# Editing a nanobody against a Spo0A homolog

The target is a stage 0 sporulation protein A homolog from Lachnospiraceae, possibly one domain of the full protein: MHEIKSPFLILMEEQSYLAQSLESAFEKQNVKVKIVTIAEASSIVISEKPSGYLICTSPELLKKAVSVKVMVDQAIKNKTPVFIMGNIDELELLWETLPQQMVMDVFTRPITVGDMVDNVCTQMNDFYQLKKRTILAVDDSGIILRKIKALLEDTYQVVLANSGAMAIKYLTLNTPDLILLDYAMPIVDGSQIMQMLREDPEFHHIPIIFLTGKNDAETVKNVMSLKPDGYLLKSMNPQKLHAAIDDFFASRGK

The starting binder is a nanobody (VHH): QVQLVESGGGLVQPGGSLRLSCVASGFTGPINIANWFRQAPGKEREFVAGVIVYPDITYYADSVKGRFTVSRDDAKNTVYLQMNSLKPEDTGVYYCKRKDRGSLDYLWGQGTQVTVSS

A model of the two together, with the target as the first chain:
Amino acid sequence: MHEIKSPFLILMEEQSYLAQSLESAFEKQNVKVKIVTIAEASSIVISEKPSGYLICTSPELLKKAVSVKVMVDQAIKNKTPVFIMGNIDELELLWETLPQQMVMDVFTRPITVGDMVDNVCTQMNDFYQLKKRTILAVDDSGIILRKIKALLEDTYQVVLANSGAMAIKYLTLNTPDLILLDYAMPIVDGSQIMQMLREDPEFHHIPIIFLTGKNDAETVKNVMSLKPDGYLLKSMNPQKLHAAIDDFFASRGK
Amino acid sequence: QVQLVESGGGLVQPGGSLRLSCVASGFTGPINIANWFRQAPGKEREFVAGVIVYPDITYYADSVKGRFTVSRDDAKNTVYLQMNSLKPEDTGVYYCKRKDRGSLDYLWGQGTQVTVSS
């Protein structure tokens, strides 16, 4: 199950008997939630990147429909799922300000909270799983490959290849979004693999980041002459390694 | 009742093209999520391509990126899968899985056969 560490925000402008039911239902799905007003959500967005929103309509929320639309516009820019729940009268009024096509789904009360939350969590799982980029990690060490997978799999789909031959076999049928390529491998090294991929019209566009040991300084000069898309050290702090890959995709996602 | 009907499968040579359609019968809600899956003989059903209407994102398995395109016609409540540059490895039964807006249920079609062979 994909683990979502960023908070999921439940927007309520009024106290509601539904709050405890919603918190309990989301907690059963292992989703961390915060119940907040629109003003509180604005503060959280600055410091924490929410994983999604459930907007619960009420007379007080309808008074702030323009603010709701602004928040939804921002969620769309940040590719963050937004859901709305309310009774039909409140939803019809909300649509005068916020086109319902701007949100991921809408649920009309009365509705079973548990069933709705199950559905929301399924849609979030599908959204984040299918949004995942695929990384092909190529290294002759099974230990290194398992470390890379463990570090990255909650954010990326990680495919492992323990040789150049295995990597090429995967590439004949698949197109990953990034190749993490060990330079120093027996028989066929990483520079040879990169040269092969760059010469092939089917593969020359796939980004390659070399992942190598610190004491490969002479081979680093040879690697850089190939103009890889990046260069990372196996000895890097794991959080920094993960962040470097995140930054790579962020810079190319536009 | 509500059923999804896939169509457009058939026998085609490698390098050829097919266009699959997924139409809902007896169900009139707008499309929210629509996914294509396939199952080759002796293999597990695997994701191929899909669309999430909000915010209108299409996504593809690595094995079909650049060759397959998902599209939809909201007026006809229909989702399409355009398959180009077909390979023998694309052979299988193709299934549509959909969820319409406001529904709590996902529905599967019965599938359409695609065979890529010389």
């Amino acid at each position: 199950m994909h683990e979502i560490k960023s908070p999921f925000l439940i927007l309520m402008e009024e106290q509601s008997y539904l709050a405890q039911s919603l918190e309990s239902a989301f907690e059963k799905q292992n989703v961390k939630v915060k119940i907040v007003t629109i003003a509180e959500a604005s503060s959280i967005v600055i410091s924490e990147k929410p994983s999604g929103y459930l907007i619960c309509t009420s007379p007080e929320l309808l008074k702030k429909a323009v603010s709701v639309k602004v928040m939804v516009d921002q969620a769309i820019k940040n590719k963050t799922p937004v859901f709305i729940m309310g009774n039909i009268d409140e939803l019809e009024l909300l649509w005068e300000t916020l086109p319902q096509q701007m949100v991921m789904d809408v649920f009309t009360r009365p509705i079973t909270v548990g069933d709705m939350v199950d559905n929301v969590c399924t849609q979030m799982n599908d959204f984040y799983q299918l949004k995942k980029r695929t990384i092909l990690a190529v290294d002759d060490s099974g230990i290194i490959l398992r470390k890379i997978k463990a570090l990255l799999e909650d954010t990326y789909q990680v495919v492992l290849a323990n040789s150049g031959a295995m990597a090429i076999k995967y590439l004949t049928l698949n197109t990953p979004d990034l190749i993490l390529l060990d330079y120093a491998m027996p028989i066929v090294d990483g520079s040879q693999i990169m040269q092969m991929l760059r010469e092939d019209p089917e593969f020359h566009h796939i980004p390659i980041i070399f992942l190598t040991g610190k004491n490969d300084a002479e081979t680093v000069k040879n690697v850089m002459s190939l103009k890889p898309d990046g260069y990372l050290l196996k000895s890097m702090n794991p959080q920094k390694l993960h962040a470097a890959i995140d930054d790579f995709f962020a810079s190319r996602g536009k | 009742q509500v059923q999804l009907v896939e169509s457009g499968g058939g026998l085609v040579q490698p390098g050829g093209s097919l266009r699959l359609s997924c139409v809902a019968s007896g169900f009139t809600g707008p499309i929210n999520i629509a996914n294509w899956f396939r199952q080759a003989p002796g293999k597990e059903r695997e994701f191929v391509a899909g669309v999430i209407v909000y915010p209108d994102i299409t996504y593809y398995a690595d094995s079909v990126k650049g060759r397959f395109t998902v599209s939809r016609d909201d007026a006809k409540n229909t989702v399409y899968l355009q398959m180009n540059s077909l390979k023998p490895e694309d052979t299988g039964v193709y299934y549509c899985k959909r969820k319409d807006r406001g529904s709590l249920d996902y529905l599967w079609g019965q599938g359409t056969q695609v065979t890529v062979s010389s």

Residues are numbered sequentially along each chain, with no antibody numbering scheme. All structures are modelled, and every verdict on binding is computed from them rather than measured.

The site spans helices, a strand and loops of the target. The binder's CDR2 lies against a largely nonpolar patch around target Ile76, Met102, Met104 and Phe127. CDR3 meets target Asp105, Phe107 and Asn119, while CDR1 touches target Gln123. Each candidate edits the reference, meaning the best binder so far.

Candidate 1. Ile52Phe edits a CDR2 residue that packs against target Met104 and Phe127. Does binding get worse or better? Prediction: better, most likely. Phe52 keeps both contacts and adds target Asp126. A flat aromatic ring probably covers this methionine and phenylalanine surface more fully than branched isoleucine does. This candidate becomes the reference.

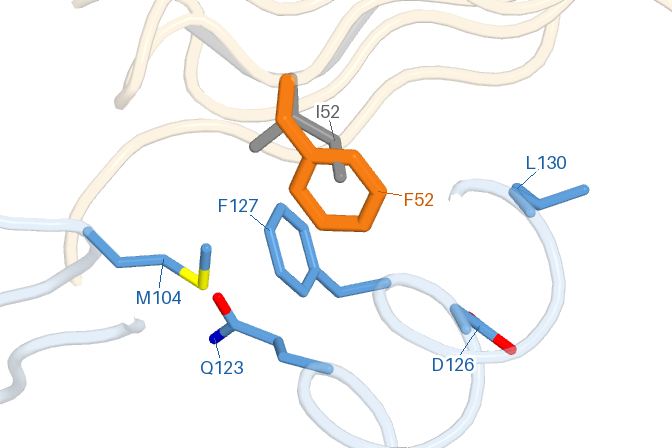
Ile52Phe near target Met104, Asp126 and Phe127, with the old side chain gray, the new one orange and target residues blue. The close-ups each come from a single predicted structure, whose polar contacts are dashed; the discussion ignores those that don't recur across predictions.

Candidate 2. Phe52Trp enlarges the ring that now touches target Met104, Asp126 and Phe127. Would this variant lose grip on the target? Prediction: yes, its grip would loosen. Trp52 keeps those partners and reaches target Gln123, but binder Asn32 loses its hydrogen bonds to target Asp105 and Gln123, even as new ones form to the target backbone. The larger ring may disturb its neighbors. Phe52 stays.

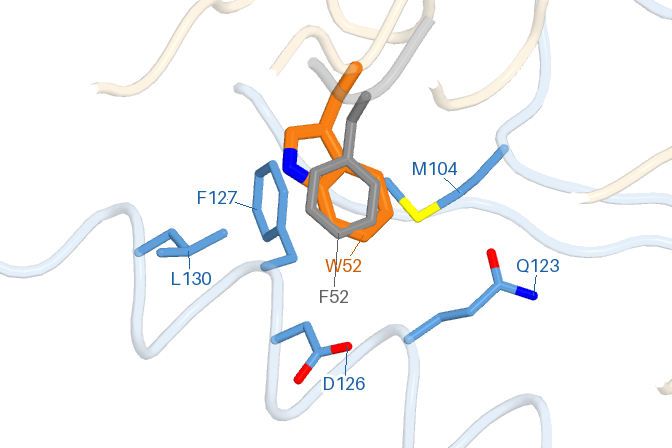
Phe52Trp near target Met104, Gln123, Asp126 and Phe127.

Candidate 3. Leu104Gln moves to CDR3, where the leucine packs against target Phe107, Asp115 and Asn119. Is this an edit I'd regret ordering? Prediction: probably, as binding gets much worse. Gln104 retains a backbone hydrogen bond to target Asn119 but none of the packing. A polar amide seems a poor substitute for hydrocarbon beside the target's aromatic ring. The reference is unchanged.

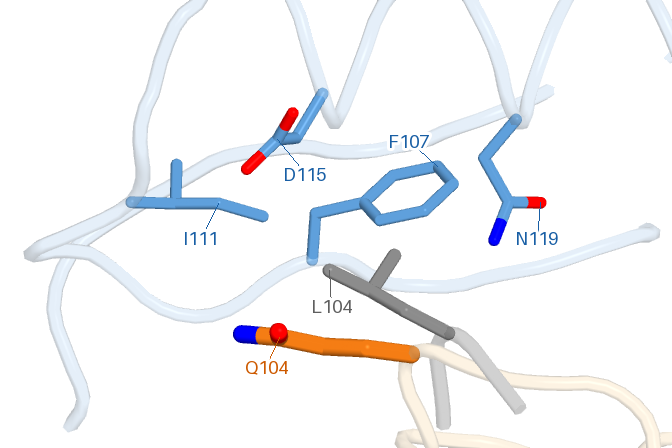
Leu104Gln near target Phe107, Ile111, Asp115 and Asn119.

Candidate 4. Tyr54Phe + Pro55Leu changes adjacent CDR2 residues. The tyrosine touches target Ile76, Met102, Val103 and Met104 and hydrogen-bonds to the Thr80 backbone, while the proline touches target Lys79 and Phe127. Would swapping in this variant improve our hit? Prediction: yes, an improvement. Phe54 gives up the hydrogen bond and packs against target Thr80, Pro81, Met102, Val103, Met104 and Phe127. Leu55 covers target Ile76 and Lys79. Broader nonpolar packing is a plausible reason, though neither edit can be credited alone. Both join the reference.

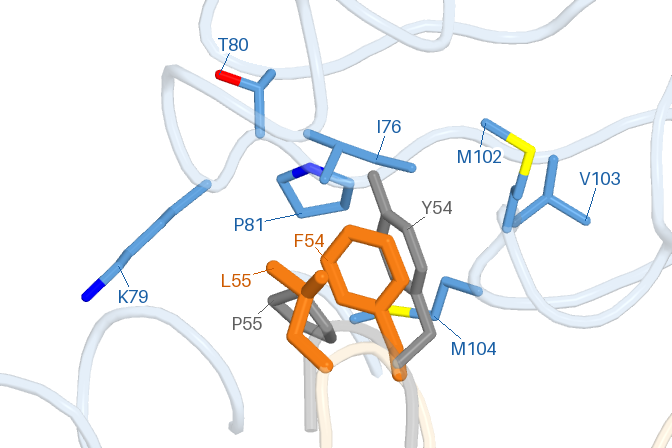
Tyr54Phe + Pro55Leu near target Ile76, Lys79, Pro81, Met102 and Met104.

Candidate 5. Leu104Tyr replaces a leucine that now contacts target Phe107, Ile111, Asp115 and Asn119. Good or bad for binding? Prediction: bad. Tyr104 touches target Phe107 and Met116 and makes a backbone hydrogen bond to Asn119, but the other packing disappears. A long, rigid ring probably fits this spot less closely than leucine, which is retained.

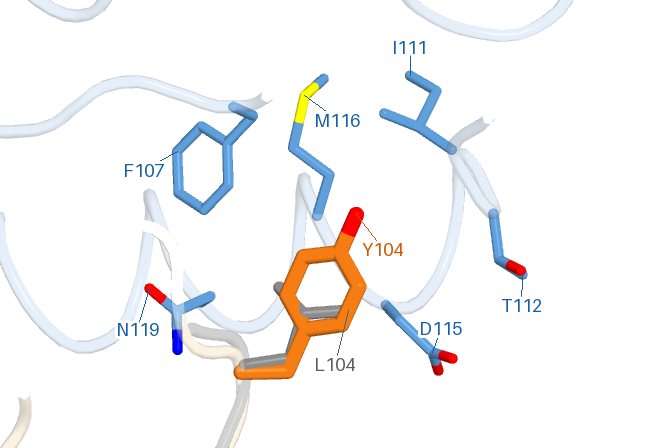
Leu104Tyr near target Phe107, Ile111, Asp115, Met116 and Asn119.

Candidate 6. Tyr106Asp alters a CDR3 residue resting on target Thr122. Would it bind less well than the reference? Prediction: yes, less well. Asp106 finds no lasting partner, and the binder's Asn32 and Ile33 lose contact with target Gln123. Aspartate is probably too short to replace the ring, and its charge may be unwelcome near target Asp126. The edit is dropped.

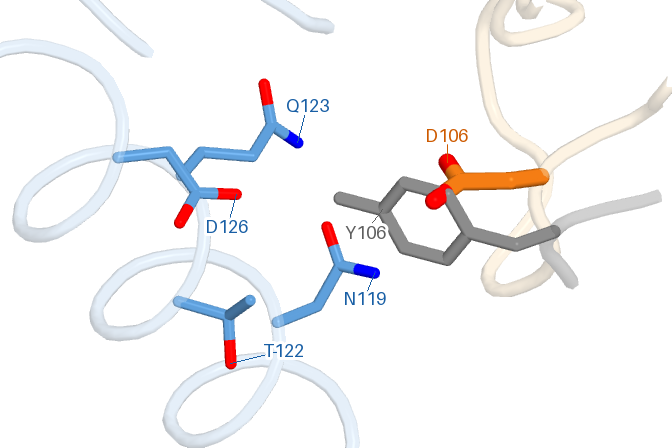
Tyr106Asp near target Asn119, Thr122, Gln123 and Asp126.

Candidate 7. Lys99Leu replaces the CDR3 lysine that forms a salt bridge with target Asp105 and lies against Gln123. Does binding get worse or better? Prediction: much worse, most likely. The model cannot place this binder with confidence, so its contacts are unknown. Leucine cannot pair with a carboxylate, which suggests that the salt bridge helps anchor the complex. Lys99 stays.

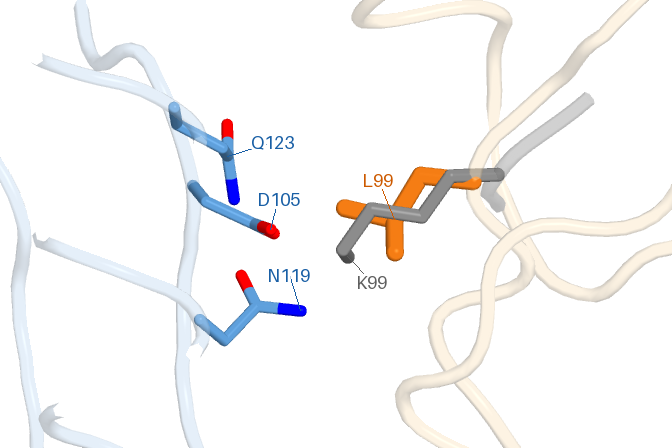
Lys99Leu near target Asp105, Asn119 and Gln123.

Candidate 8. Phe54Pro edits the ring lying among target Thr80, Pro81, Met102, Val103, Met104 and Phe127. Would this variant lose grip? Prediction: yes, its grip would loosen. Pro54 reaches only target Met104, and neighboring Leu55 trades target Lys79 for Met104. Proline probably leaves much of the patch uncovered and may also reshape the loop. The reference keeps Phe54.

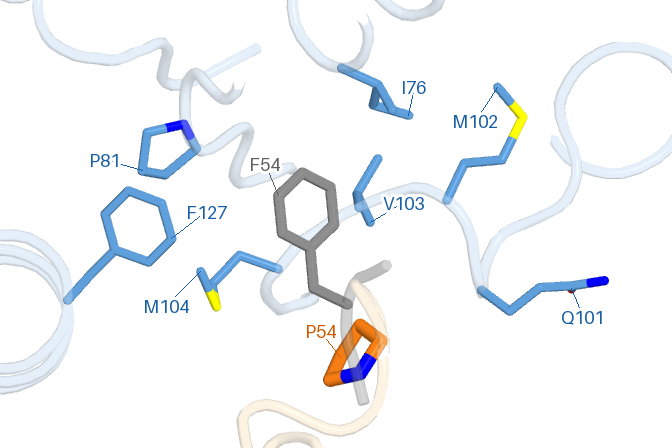
Phe54Pro near target Pro81, Met102, Val103, Met104 and Phe127.

Candidate 9. Gly102Arg adds a side chain where the CDR3 backbone hydrogen-bonds to target Asp105. Would I regret ordering it? Prediction: probably, as binding gets far worse. The hydrogen bond survives, but the arginine gains no salt bridge despite the nearby acid. The contacts alone do not explain the drop. Perhaps the loop needs glycine's small size or backbone freedom. The edit is not kept.

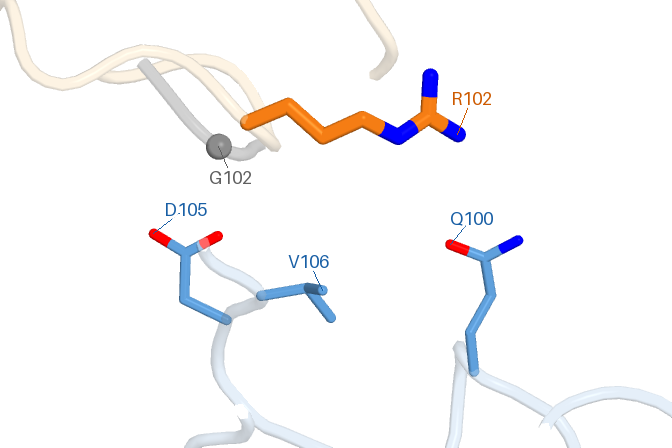
Gly102Arg near target Gln100, Asp105 and Val106.

Candidate 10. Ser103Leu changes a CDR3 residue that only grazes target Phe107 and Asn119. Would swapping it in improve our hit? Prediction: no, a setback. Leu103 merely brushes target Asn119, so the added hydrocarbon buys no real packing. The contacts offer little explanation, although a nonpolar side chain left facing water could be unfavorable. Ser103 remains.

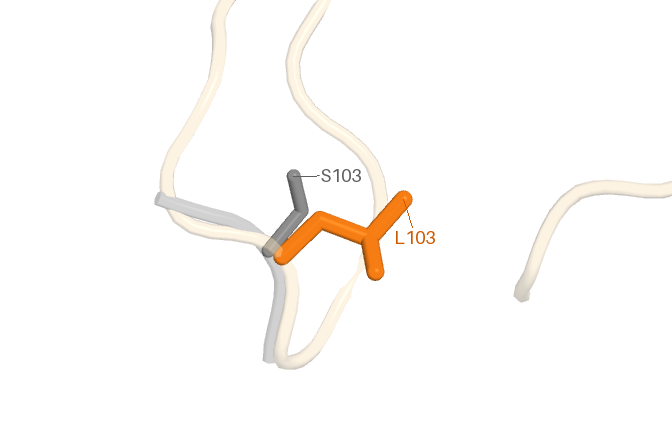
Ser103Leu, with no target residue close enough to be drawn.

Candidate 11. Ile33Ser shrinks a CDR1 residue that packs against target Gln123. Good or bad for binding? Prediction: good. Ser33 makes no persistent target contact, and a few contacts elsewhere vanish, including the hydrogen bond from binder Asn32 to target Asp105. However, Phe52 now reaches target Gln123, and Arg101 gains a hydrogen bond to the target's Gln100 backbone. The benefit appears indirect, with less bulk perhaps letting the other loops settle. This candidate becomes the reference.

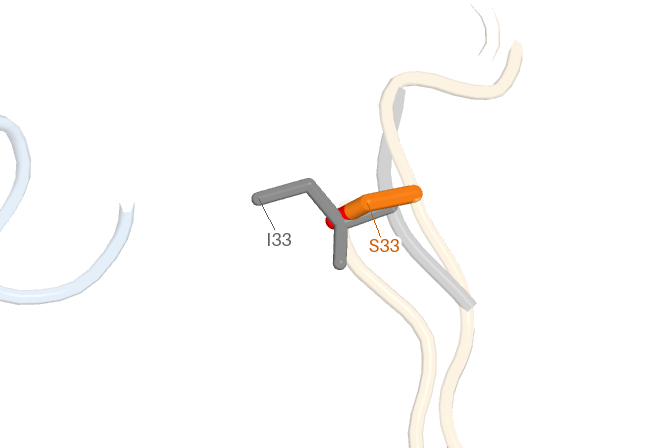
Ile33Ser, with the old binder laid onto the new pose and no target residue close enough to be drawn.

Candidate 12. Arg101Tyr + Tyr106Leu makes two CDR3 edits. The arginine hydrogen-bonds to the backbone of target Gln100 and Val103, and the tyrosine rests on target Thr122. Would this variant bind less well than the reference? Prediction: yes, far less well. Tyr101 keeps both hydrogen bonds and adds packing on target Gln100, Asp105 and Val106, but Leu106 has no stable contact. Phe52 also loses target Gln123, and Leu104 loses target Asp115. Removing a positive charge near an acid or the ring on Thr122 could each matter, and their effects cannot be separated here. Neither edit is kept.

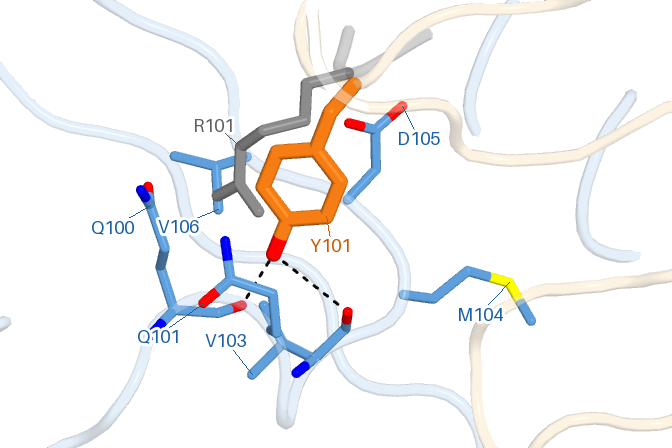
The Arg101Tyr edit near target Gln100, Val103, Asp105 and Val106.

Candidate 13. Phe52Tyr adds a hydroxyl to the ring contacting target Met104, Gln123, Asp126 and Phe127. Does binding get worse or better? Prediction: worse, most likely. Tyr52 holds on to Met104 alone, and binder Tyr106 leaves target Thr122. The hydroxyl may need space or a polar partner that the site does not offer, displacing the ring. Phe52 is retained.

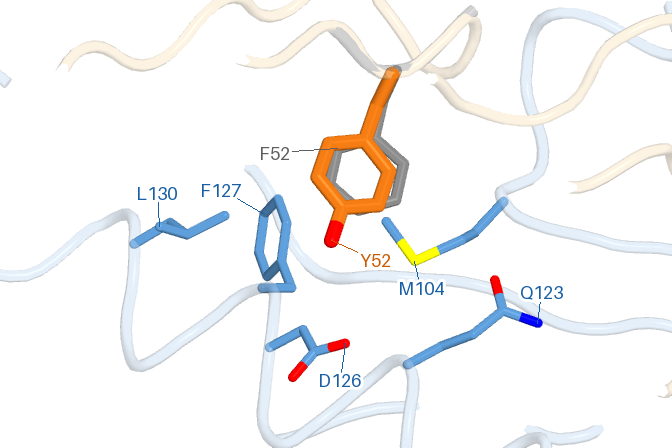
Phe52Tyr near target Met104, Gln123, Asp126 and Phe127, with the old binder laid onto the new pose.

Candidate 14. Leu55Ser edits the CDR2 residue covering target Ile76 and Lys79. Would this variant lose grip? Prediction: yes, its grip would loosen greatly. Ser55 only skims target Ile76, and Phe52 loses target Gln123. Serine is probably too small and polar to cover the isoleucine and the hydrocarbon stem of the lysine. The reference stands.

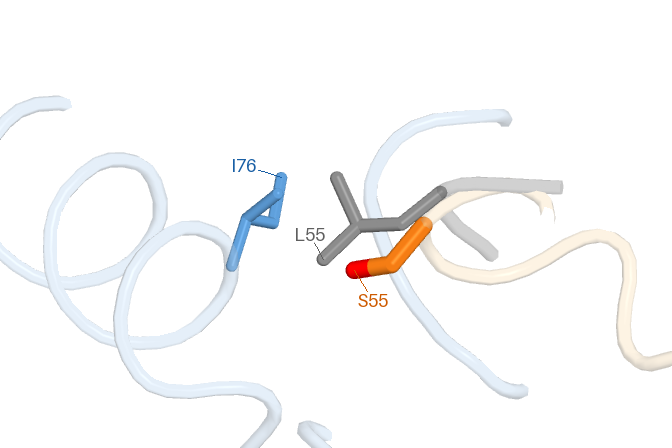
Leu55Ser near target Ile76, with the old binder laid onto the new pose.

Candidate 15. Phe52His + Leu104Val edits two loops at once. The phenylalanine contacts target Met104, Gln123, Asp126 and Phe127, and the leucine contacts target Phe107, Ile111, Asp115, Met116 and Asn119. Would I regret ordering it? Prediction: probably, as binding gets worse. The binder shifts on the target. His52 trades Gln123 and Asp126 for target Leu130, while Val104 no longer reaches Ile111 or Met116. Both replacements are smaller and histidine is more polar, so either could weaken the packing. Both are dropped.

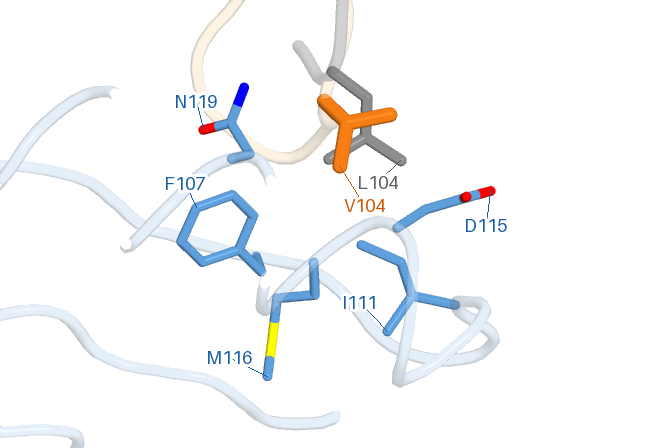
The Leu104Val edit near target Phe107, Ile111, Asp115, Met116 and Asn119.

Candidate 16. Gly102Ala adds just a methyl group where the binder backbone hydrogen-bonds to target Asp105. Would swapping it in improve our hit? Prediction: no, a large setback. That bond disappears, along with Arg101's hydrogen bonds to the backbone of target Gln100 and Val103. Since alanine and arginine both fare badly, the position probably calls for a fit or loop shape that glycine best allows. Gly102 stays.

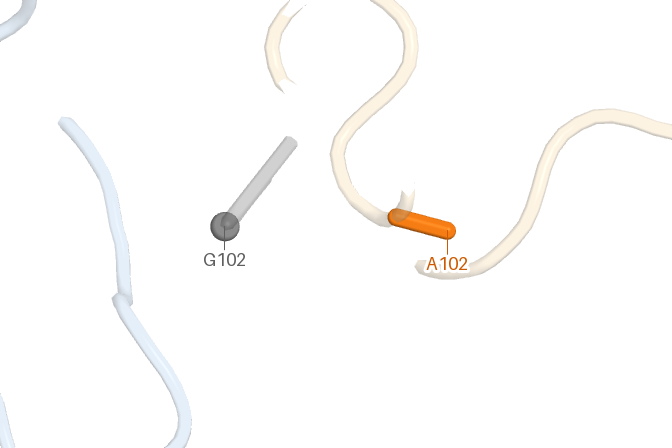
Gly102Ala, with the old binder laid onto the new pose and no target residue close enough to be drawn.

The best design overall is candidate 11, which carries Ile33Ser + Ile52Phe + Tyr54Phe + Pro55Leu. It has a confidently modelled interface and is predicted to bind far better than the starting nanobody.

Final sequence: QVQLVESGGGLVQPGGSLRLSCVASGFTGPINSANWFRQAPGKEREFVAGVFVFLDITYYADSVKGRFTVSRDDAKNTVYLQMNSLKPEDTGVYYCKRKDRGSLDYLWGQGTQVTVSS

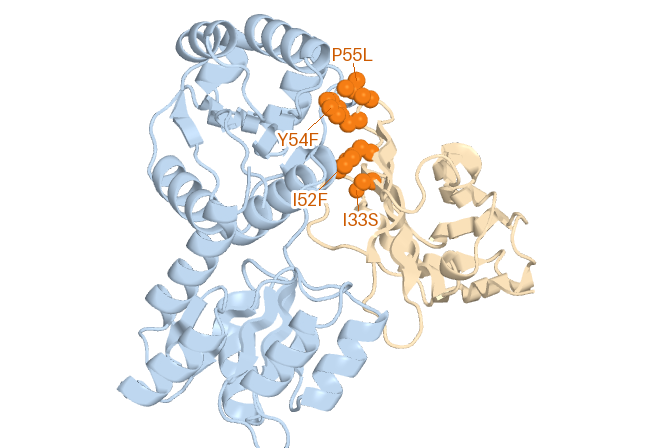
The whole final complex, with the target pale blue, the binder pale orange and side chains that differ from the start as orange spheres.

For this target, the predictions favor nonpolar coverage from CDR2. Binder Phe52 and Phe54 share target Met104 and Phe127, while Leu55 extends over target Ile76 and Lys79. Position 52 does best with phenylalanine, ahead of isoleucine, tryptophan and tyrosine. Avoid proline at 54 and serine at 55. In CDR1, small serine is favored over isoleucine at 33, even though it gives up a contact.

In CDR3, the predictions favor the original residues: Lys99 to pair with target Asp105, Gly102 to bring the backbone against that same aspartate, and Leu104 to pack around target Phe107, Ile111 and Met116. Tyr106 on target Thr122 looks worth keeping, as does Arg101, although its only edit came in a pair. Avoid removing the charge at 99, adding a side chain at 102, placing leucine at 103, putting a polar or bulky residue at 104, or introducing an acid at 106.